The target is a post-transcriptional regulator from Bacillaceae.

Target sequence: MENFFDQYRDEVQPALKSKLEEFILFGYDSVTEEELWQYLCKKKWKREREAKLLYQIVNDILSVKIGEYMNFATVEAFKSPDWFGNQGKDELSKLL

Starting minibinder: SDHLAEIRDVIWEATRLTRLRPKDPALRALLRRKAADRLRWILRTVRRELEAVAKKQDPDAKAFREAMKDGIPLIKAEIARLEN

A model of the two together, with the target as the first chain:
């Protein structure tokens, strides 16, 4: 899914990397740069279409709180079409 | 809109980890260095954006240039504080 803010991604990549390093310090080393970017697009910038300066986008990235990200990531994991339907139930039963 | 207030927010967010104040001096120093590195990158970004709007006459470009007269010294002062 294309987002208005994708045009800034390359220029602010160092801020994304720095934020991921912060997540690692708190023990969350499985978050990818793509996942963090998609979080920003789907949550923080969901309805934003106005141009921003790069420092403002950096602020948006650095302001992400890990608890809010983890809550979002949990909800996204449950949006699989069949996760709580027949297929998701079948996968869980295989583990038991 | 209020670019100077936004710079203050940027400084606050860039330095978030330094407010954990761990007792280990080496960890405190590491977190201060990481915050200073963030601020140096932000400073370079602001300077590039100032160059990009140097000749623009629209009200937001003028407001941004005016705000950074105070904003850049604020960023520099915080870097200096973190490195002392």
């Amino acid at each position: 899914m294309e987002n208005f803010f994708d045009q800034y991604r390359d220029e602010v990549q160092p801020a994304l990397k720095s934020k991921l390093e912060e997540f690692i310090l708190f023990g969350y080393d499985s978050v990818t740069e793509e996942e963090l970017w998609q979080y920003l697009c789907k949550k923080k910038w969901k309805r934003e279409r106005e141009a921003k300066l790069l420092y403002q986008i950096v602020n948006d990235i650095l302001s992400v709180k890990i608890g809010e990200y983890m809550n979002f990531a949990t909800v996204e994991a449950f949006k699989s079409p069949d996760w709580f339907g027949n297929q998701g139930k079948d996968e869980l039963s295989k583990l038991l | 809109s209020d670019h100077l207030a936004e710079i203050r927010d940027v400084i606050w967010e860039a330095t978030r980890l330094t407010r954990l104040r761990p007792k280990d001096p080496a960890l405190r120093a590491l977190l201060r260095r990481k915050a200073a590195d963030r601020l140096r990158w932000i400073l370079r970004t602001v300077r590039r954006e100032l160059e990009a709007v140097a000749k623009k006459q629209d009200p937001d470009a003028k407001a941004f240039r005016e705000a950074m007269k105070d904003g850049i010294p604020l960023i520099k002062a915080e870097i200096a504080r973190l490195e002392n």

All structures and changes in binding described here are computed predictions, not laboratory measurements.

Trial 1 makes E49M in the starting design, which serves as the reference, the best design so far. Binder E49, on helix 2, lies against target L53 and L54 and hydrogen-bonds to the backbone of L54 and Y55. The mutation is predicted to destabilize the complex greatly and is dropped. The variant cannot be placed reliably on the target. A likely reason is that a carboxylate suits the exposed backbone NH groups where a target helix begins, and methionine offers them no comparable partner.

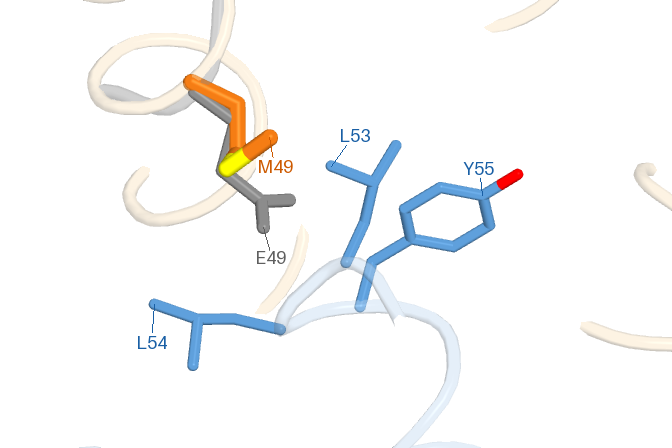
E49M is overlaid on the reference pose, with the old side chain gray, the new one orange, and target L53, L54 and Y55 blue. These views use one predicted model apiece and draw its polar contacts as dashes; some don't hold up in repeat predictions, and the text doesn't count them.

Trial 2 tests I42K, replacing a helix 2 isoleucine that rests on target V58. Strong destabilization is predicted, so I42 stays. No trustworthy bound structure emerges, but lysine probably brings a charge into a hydrophobic contact, where shedding its water is costly.

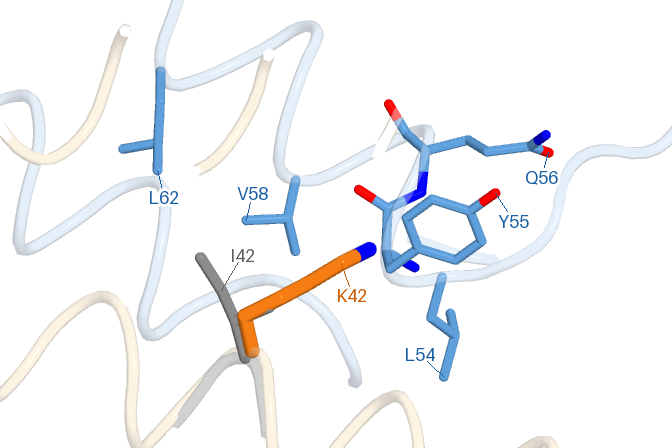
I42K is overlaid on the reference pose near target L54, Y55 and V58.

Trial 3 combines E13N/A14M on helix 1, where E13 contacts target L62 and S63 and A14 only grazes L62. The pair is predicted to stabilize the complex and becomes the reference. Binder N13 hydrogen-bonds to target N59 and S63, while M14 lies against N59 and L62. Binder R16 and L20 also reach target L95. Either the new hydrogen bonds or the larger nonpolar side chain could be responsible, and this trial alone cannot separate them.

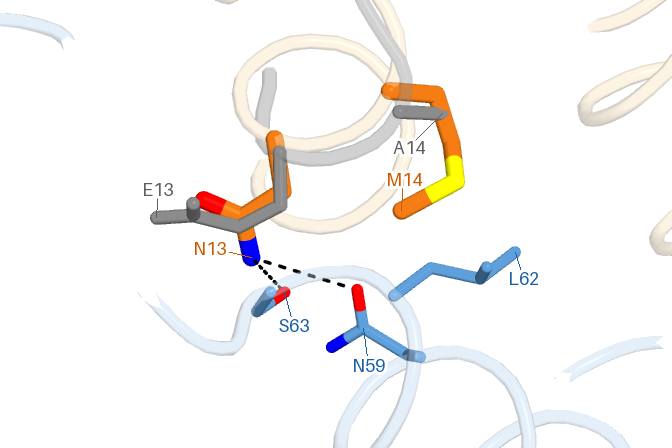
E13N/A14M is shown with target N59, L62 and S63, the previous binder overlaid on the new pose.

Trial 4 introduces L17Q/E49Y. Binder L17, on helix 1, touches target E22 and F26, while E49 holds the backbone of target L54 and Y55. Together the mutations are predicted to destabilize the complex severely, and neither is kept. The binding geometry becomes uncertain. Losing the carboxylate may be enough, as in trial 1, although a polar glutamine beside target F26 could add to the cost.

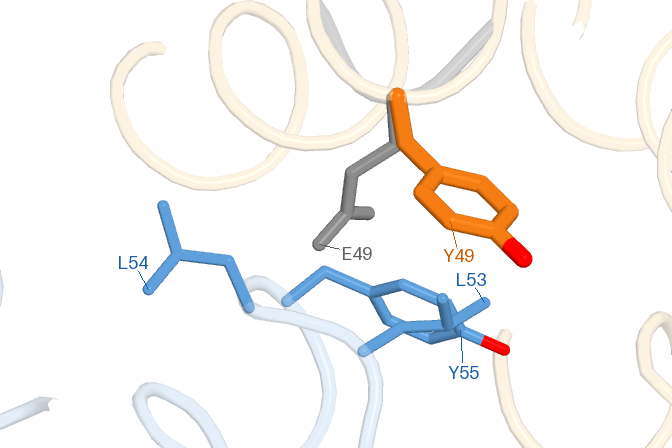
E49Y is superimposed on the reference pose beside target L53, L54 and Y55.

In trial 5, T45V alters a helix 2 threonine that sits against target L54 and Y55. The prediction is a less stable complex, so T45 remains. Valine retains only the L54 contact, and binder V10 also loses touch with target Y55, though a few contacts form elsewhere. Since threonine and valine are nearly the same size, the hydroxyl may matter, but no hydrogen bond to the target accounts for this.

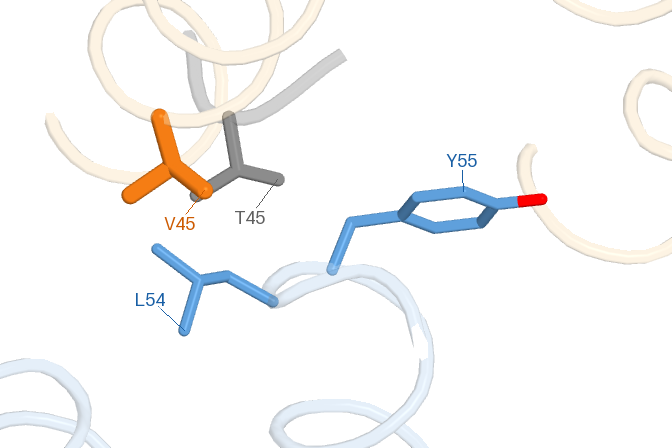
T45V appears next to target L54 and Y55.

Trial 6 pairs K34E/E49F on helix 2. Binder K34 forms a salt bridge with target E21 and touches E22, and binder E49 makes its backbone hydrogen bonds. This variant is predicted to destabilize the complex greatly and is set aside. With no dependable structure to inspect, chemistry suggests two causes: the new glutamate faces acidic target residues, and phenylalanine cannot replace the carboxylate's bonds.

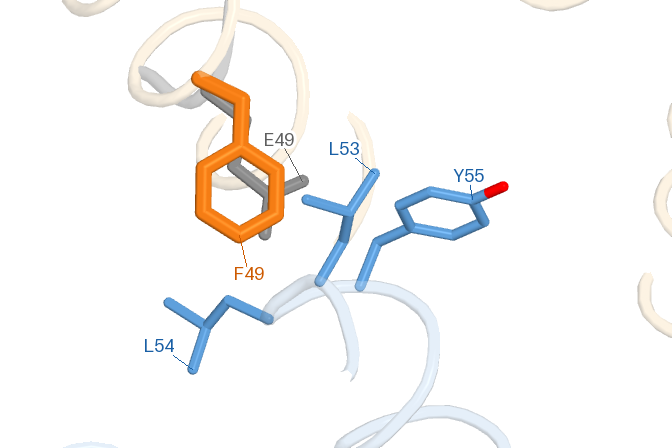
E49F is laid over the reference pose with target L53, L54 and Y55.

Trial 7 applies M14A, restoring alanine where the binder's methionine contacts target N59 and L62. Predicted stability is essentially unchanged, and the reference keeps M14. Alanine hardly reaches L62, and nearby contacts shift, with binder N13 gaining target L62 but losing its bond to S63. Because this variant is the starting design plus E13N alone, asparagine appears to supply most of the gain in trial 3.

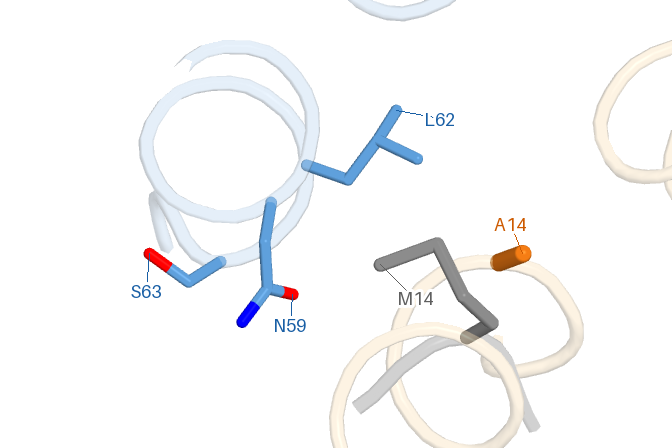
M14A is shown beside target N59, L62 and S63.

Trial 8 makes E49D, shortening the binder side chain that touches target L53 and L54 and bonds to the backbone of L54 and Y55. It is predicted neither to stabilize nor to destabilize the complex appreciably, so E49 stays. Aspartate reproduces those contacts, although binder E6 and I42 lose some packing against target Y55. Set beside E49M, this suggests that the carboxylate matters more than the exact reach.

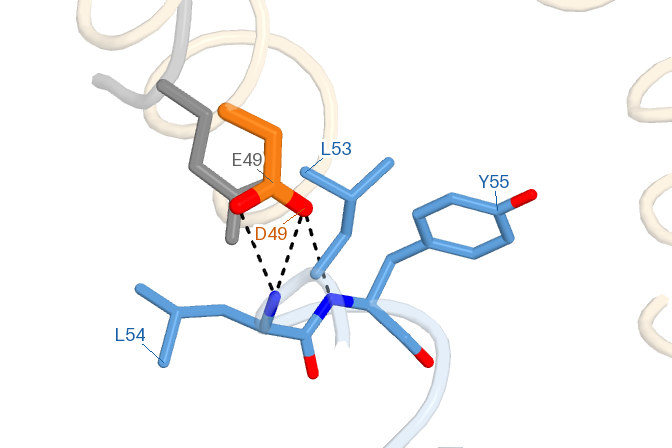
E49D is drawn with target L53, L54 and Y55.

Trial 9 tests I7L at a helix 1 position that leans on target Y55. The complex is predicted to be strongly destabilized, and I7 is retained. Leucine scarcely meets the tyrosine, binder V10 loses it too, and binder N13 gives up its hydrogen bond to target N59. The two isomers are similarly hydrophobic, so shape is the likely issue: isoleucine branches closer to the backbone, which may fit the ring better.

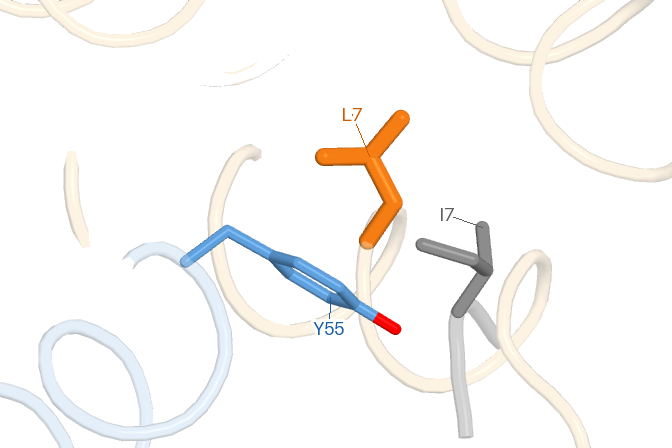
I7L is shown with target Y55.

In trial 10, L27V trims a helix 2 leucine that touches target L25. The predicted effect is neutral, leaving the reference as it is. Valine contacts target W83 instead. Binder R19 and L20 gain contacts with target L95 and L96, while binder R16 loses its salt bridge to target E22. These exchanges may cancel, or this edge of the interface may contribute little.

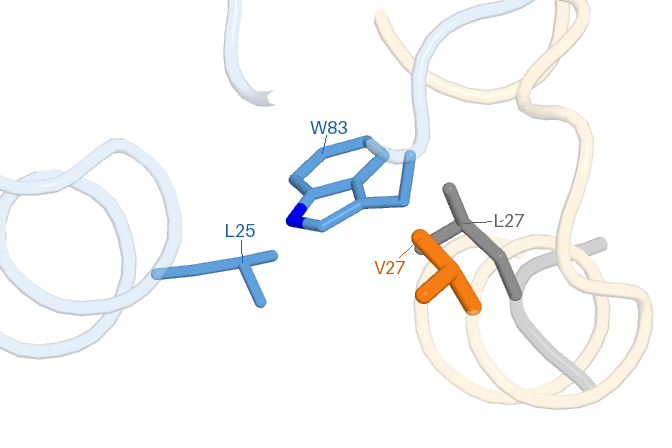
L27V appears with target L25 and W83.

Trial 11 brings L30W/K34D to helix 2, where L30 rests on target L25 and K34 pairs with target E21 and touches E22. The combination is predicted to destabilize the complex and is not carried forward. Tryptophan still meets L25, but aspartate finds no lasting partner, and binder E49 loses its bond to the backbone of target Y55. An acid near two target glutamates is a plausible cause, as in trial 6, though the bulky tryptophan cannot be excluded.

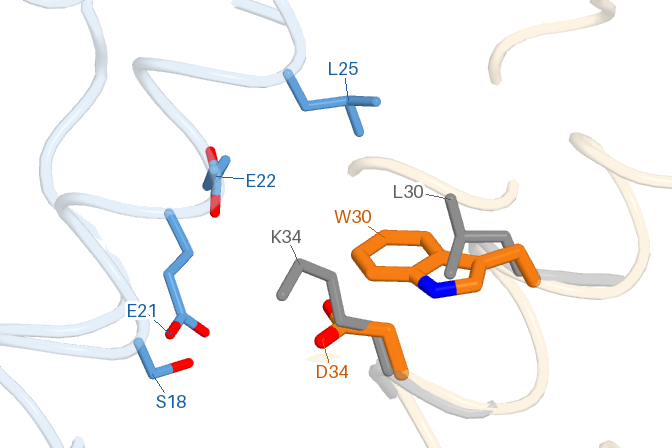
L30W/K34D is shown with target S18, E21, E22 and L25.

Trial 12 makes R38M on helix 2. The arginine hydrogen-bonds to target S18, forms a salt bridge with E22, touches L62 and lies near the positively charged K19. Its replacement is predicted to stabilize the complex, and this variant becomes the reference. Methionine settles against target P14 and S18, and among other shifts binder W41 gains target V12 and binder L17 gains target L25. Arginine's polar bonds may not have repaid the cost of partly burying its charge near another positive one, a cost that methionine avoids.

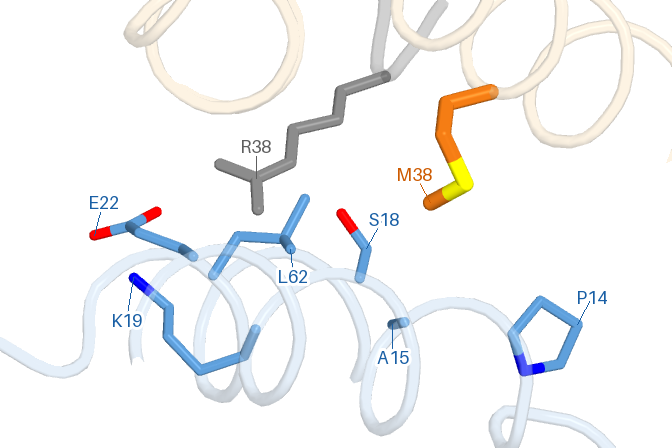
R38M is drawn among target P14, S18, K19, E22 and L62.

Trial 13 combines M38L/E49D. Binder M38 contacts target P14 and S18, and E49 engages target L53 through Y55. The complex is predicted to be about as stable as before, so neither mutation is adopted. Leucine keeps the S18 contact but not P14, and aspartate preserves the backbone bonds. Position 38 therefore seems to accept another nonpolar side chain of similar size.

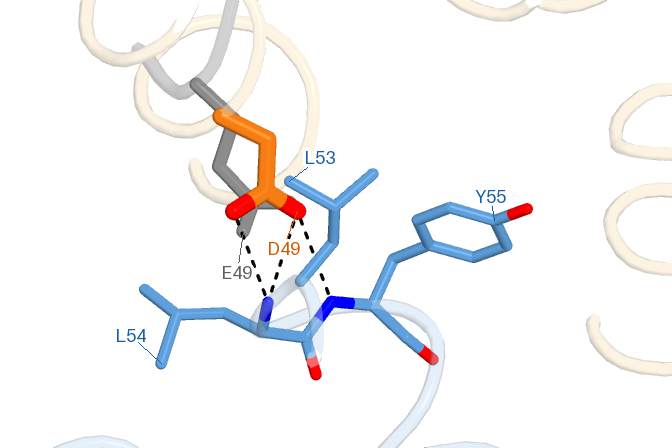
The E49D mutation of this pair appears with target L53, L54 and Y55.

Trial 14 introduces R16Y/T45W. Binder R16, on helix 1, forms a salt bridge with target E22, and T45 touches target L54. Destabilization is predicted, and the reference stands. Tyrosine lies against target E22 and F26, and tryptophan spreads across L53, L54 and Y55. However, binder E49 loses its contact with L53 and its bond to the L54 backbone. The large ring may crowd E49, or the lost salt bridge may be to blame.

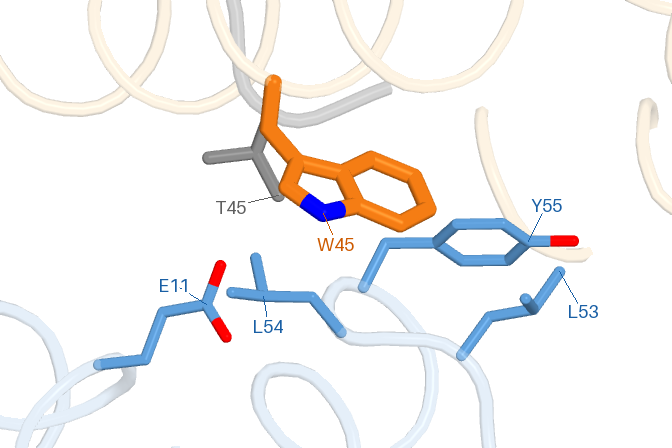
T45W is shown with target E11, L53, L54 and Y55.

Trial 15 tests E49D alone in the reference that now carries M38, where E49 still touches target L53 and L54 and bonds to the backbone of L54 and Y55. Predicted stability again holds steady, and E49 is kept. Aspartate makes the same interactions, supporting the idea that either acid can cap this target helix.

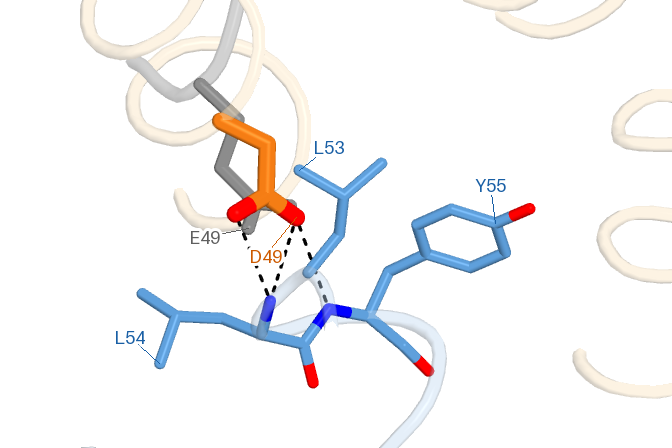
E49D is seen beside target L53, L54 and Y55.

Trial 16 pairs S1Y/N13L. Binder S1, at the start of the chain, only brushes target Q56, whereas N13 hydrogen-bonds to target N59 and S63 and touches L62. The mutations are predicted to destabilize the complex severely and are discarded. No bound arrangement can be assigned with confidence. Loss of the asparagine's hydrogen bonds seems the likelier cause, but neither mutation is tested alone.

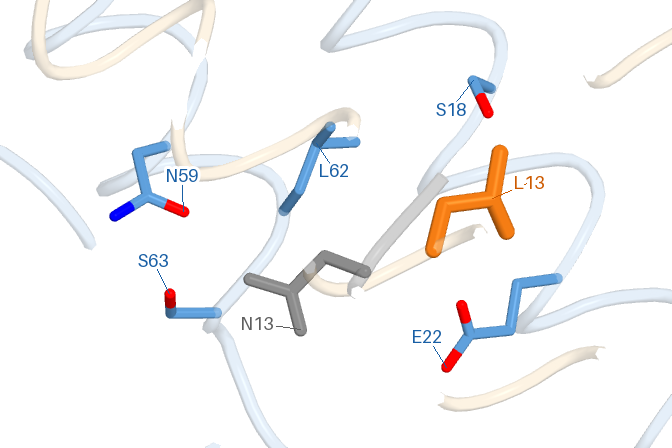
N13L is overlaid on the reference pose near target N59, L62 and S63.

In trial 17, E6F replaces a helix 1 glutamate that lies along target Y55 and Q56 and hydrogen-bonds to Q56. A large destabilization is predicted, so E6 remains. Phenylalanine touches both residues and also reaches target N59, but the hydrogen bond is gone. Broader contact apparently cannot compensate for putting a nonpolar ring beside these polar amides.

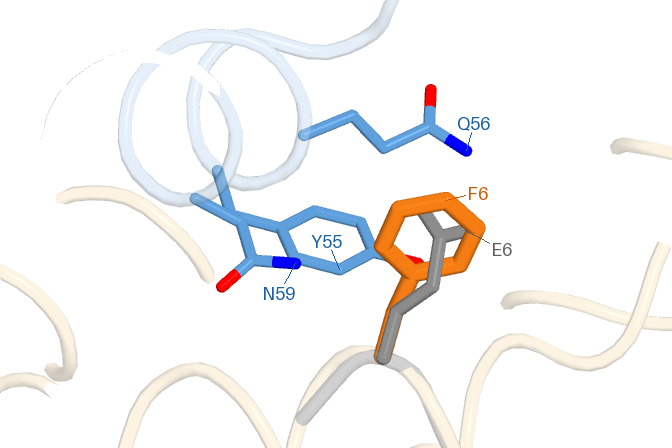
E6F is drawn with target Y55, Q56 and N59.

Trial 18 makes M38G, removing the binder side chain that rests on target P14 and S18. This is predicted to destabilize the complex greatly, and M38 stays. Glycine makes no persistent contact, binder N13 loses its bond to target S63, and binder I42 parts from target Y55. Unlike methionine or leucine, glycine probably leaves a gap, and its flexibility may also weaken helix 2.

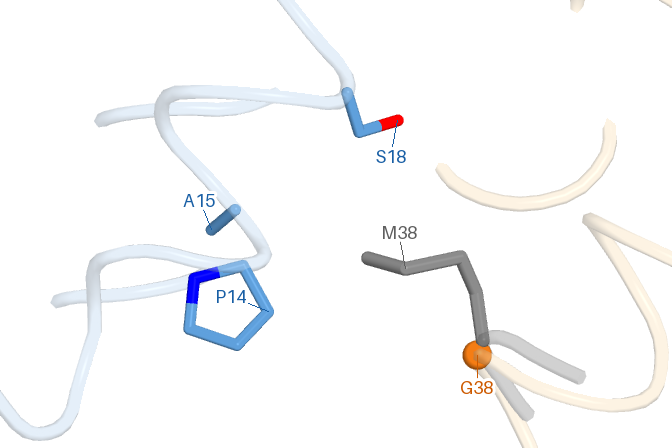
M38G is shown near target P14, A15 and S18.

The best design overall is the variant from trial 12, carrying E13N/A14M/R38M. Its interface is modelled with confidence, and its complex is predicted to be far more stable than that of the starting design.

Final sequence: SDHLAEIRDVIWNMTRLTRLRPKDPALRALLRRKAADMLRWILRTVRRELEAVAKKQDPDAKAFREAMKDGIPLIKAEIARLEN

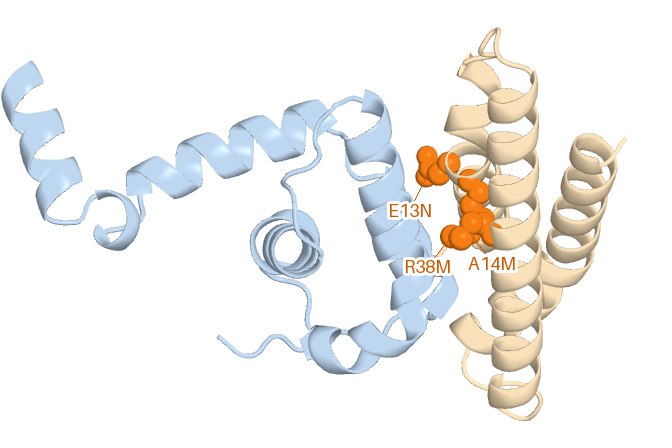
The whole final complex shows the target in pale blue and the binder in pale orange, with the E13N/A14M/R38M side chains as orange spheres.

The predictions favor a binder that closely surrounds target L53, L54 and Y55. Binder position 49 needs a carboxylate, from glutamate or aspartate, to meet the backbone there. Target Y55 is enclosed by binder H3, E6, I7, I42, V46 and F64. In this region of the binder, isoleucine is preferred to leucine at 7 and to lysine at 42, glutamate to phenylalanine at 6, and threonine to valine at 45.

Further along, the predictions favor asparagine at binder position 13, bonding to target N59 and S63, and a medium-sized nonpolar residue at 38, methionine or leucine, against target S18. Binder positions 14 and 27 tolerate the alternatives tried. Binder R16, L17 and K34 plausibly suit the patch formed by target E21, E22, L25 and F26, though they are changed only in pairs with other mutations.

The changes to avoid are removing the acid at 49, placing a charge at 42, emptying position 38 and, less certainly, putting an acid at 34, a hydrophobic residue at 13 or a bulky ring at 45. Across these predictions, matching local shape and chemistry counts for more than adding contacts.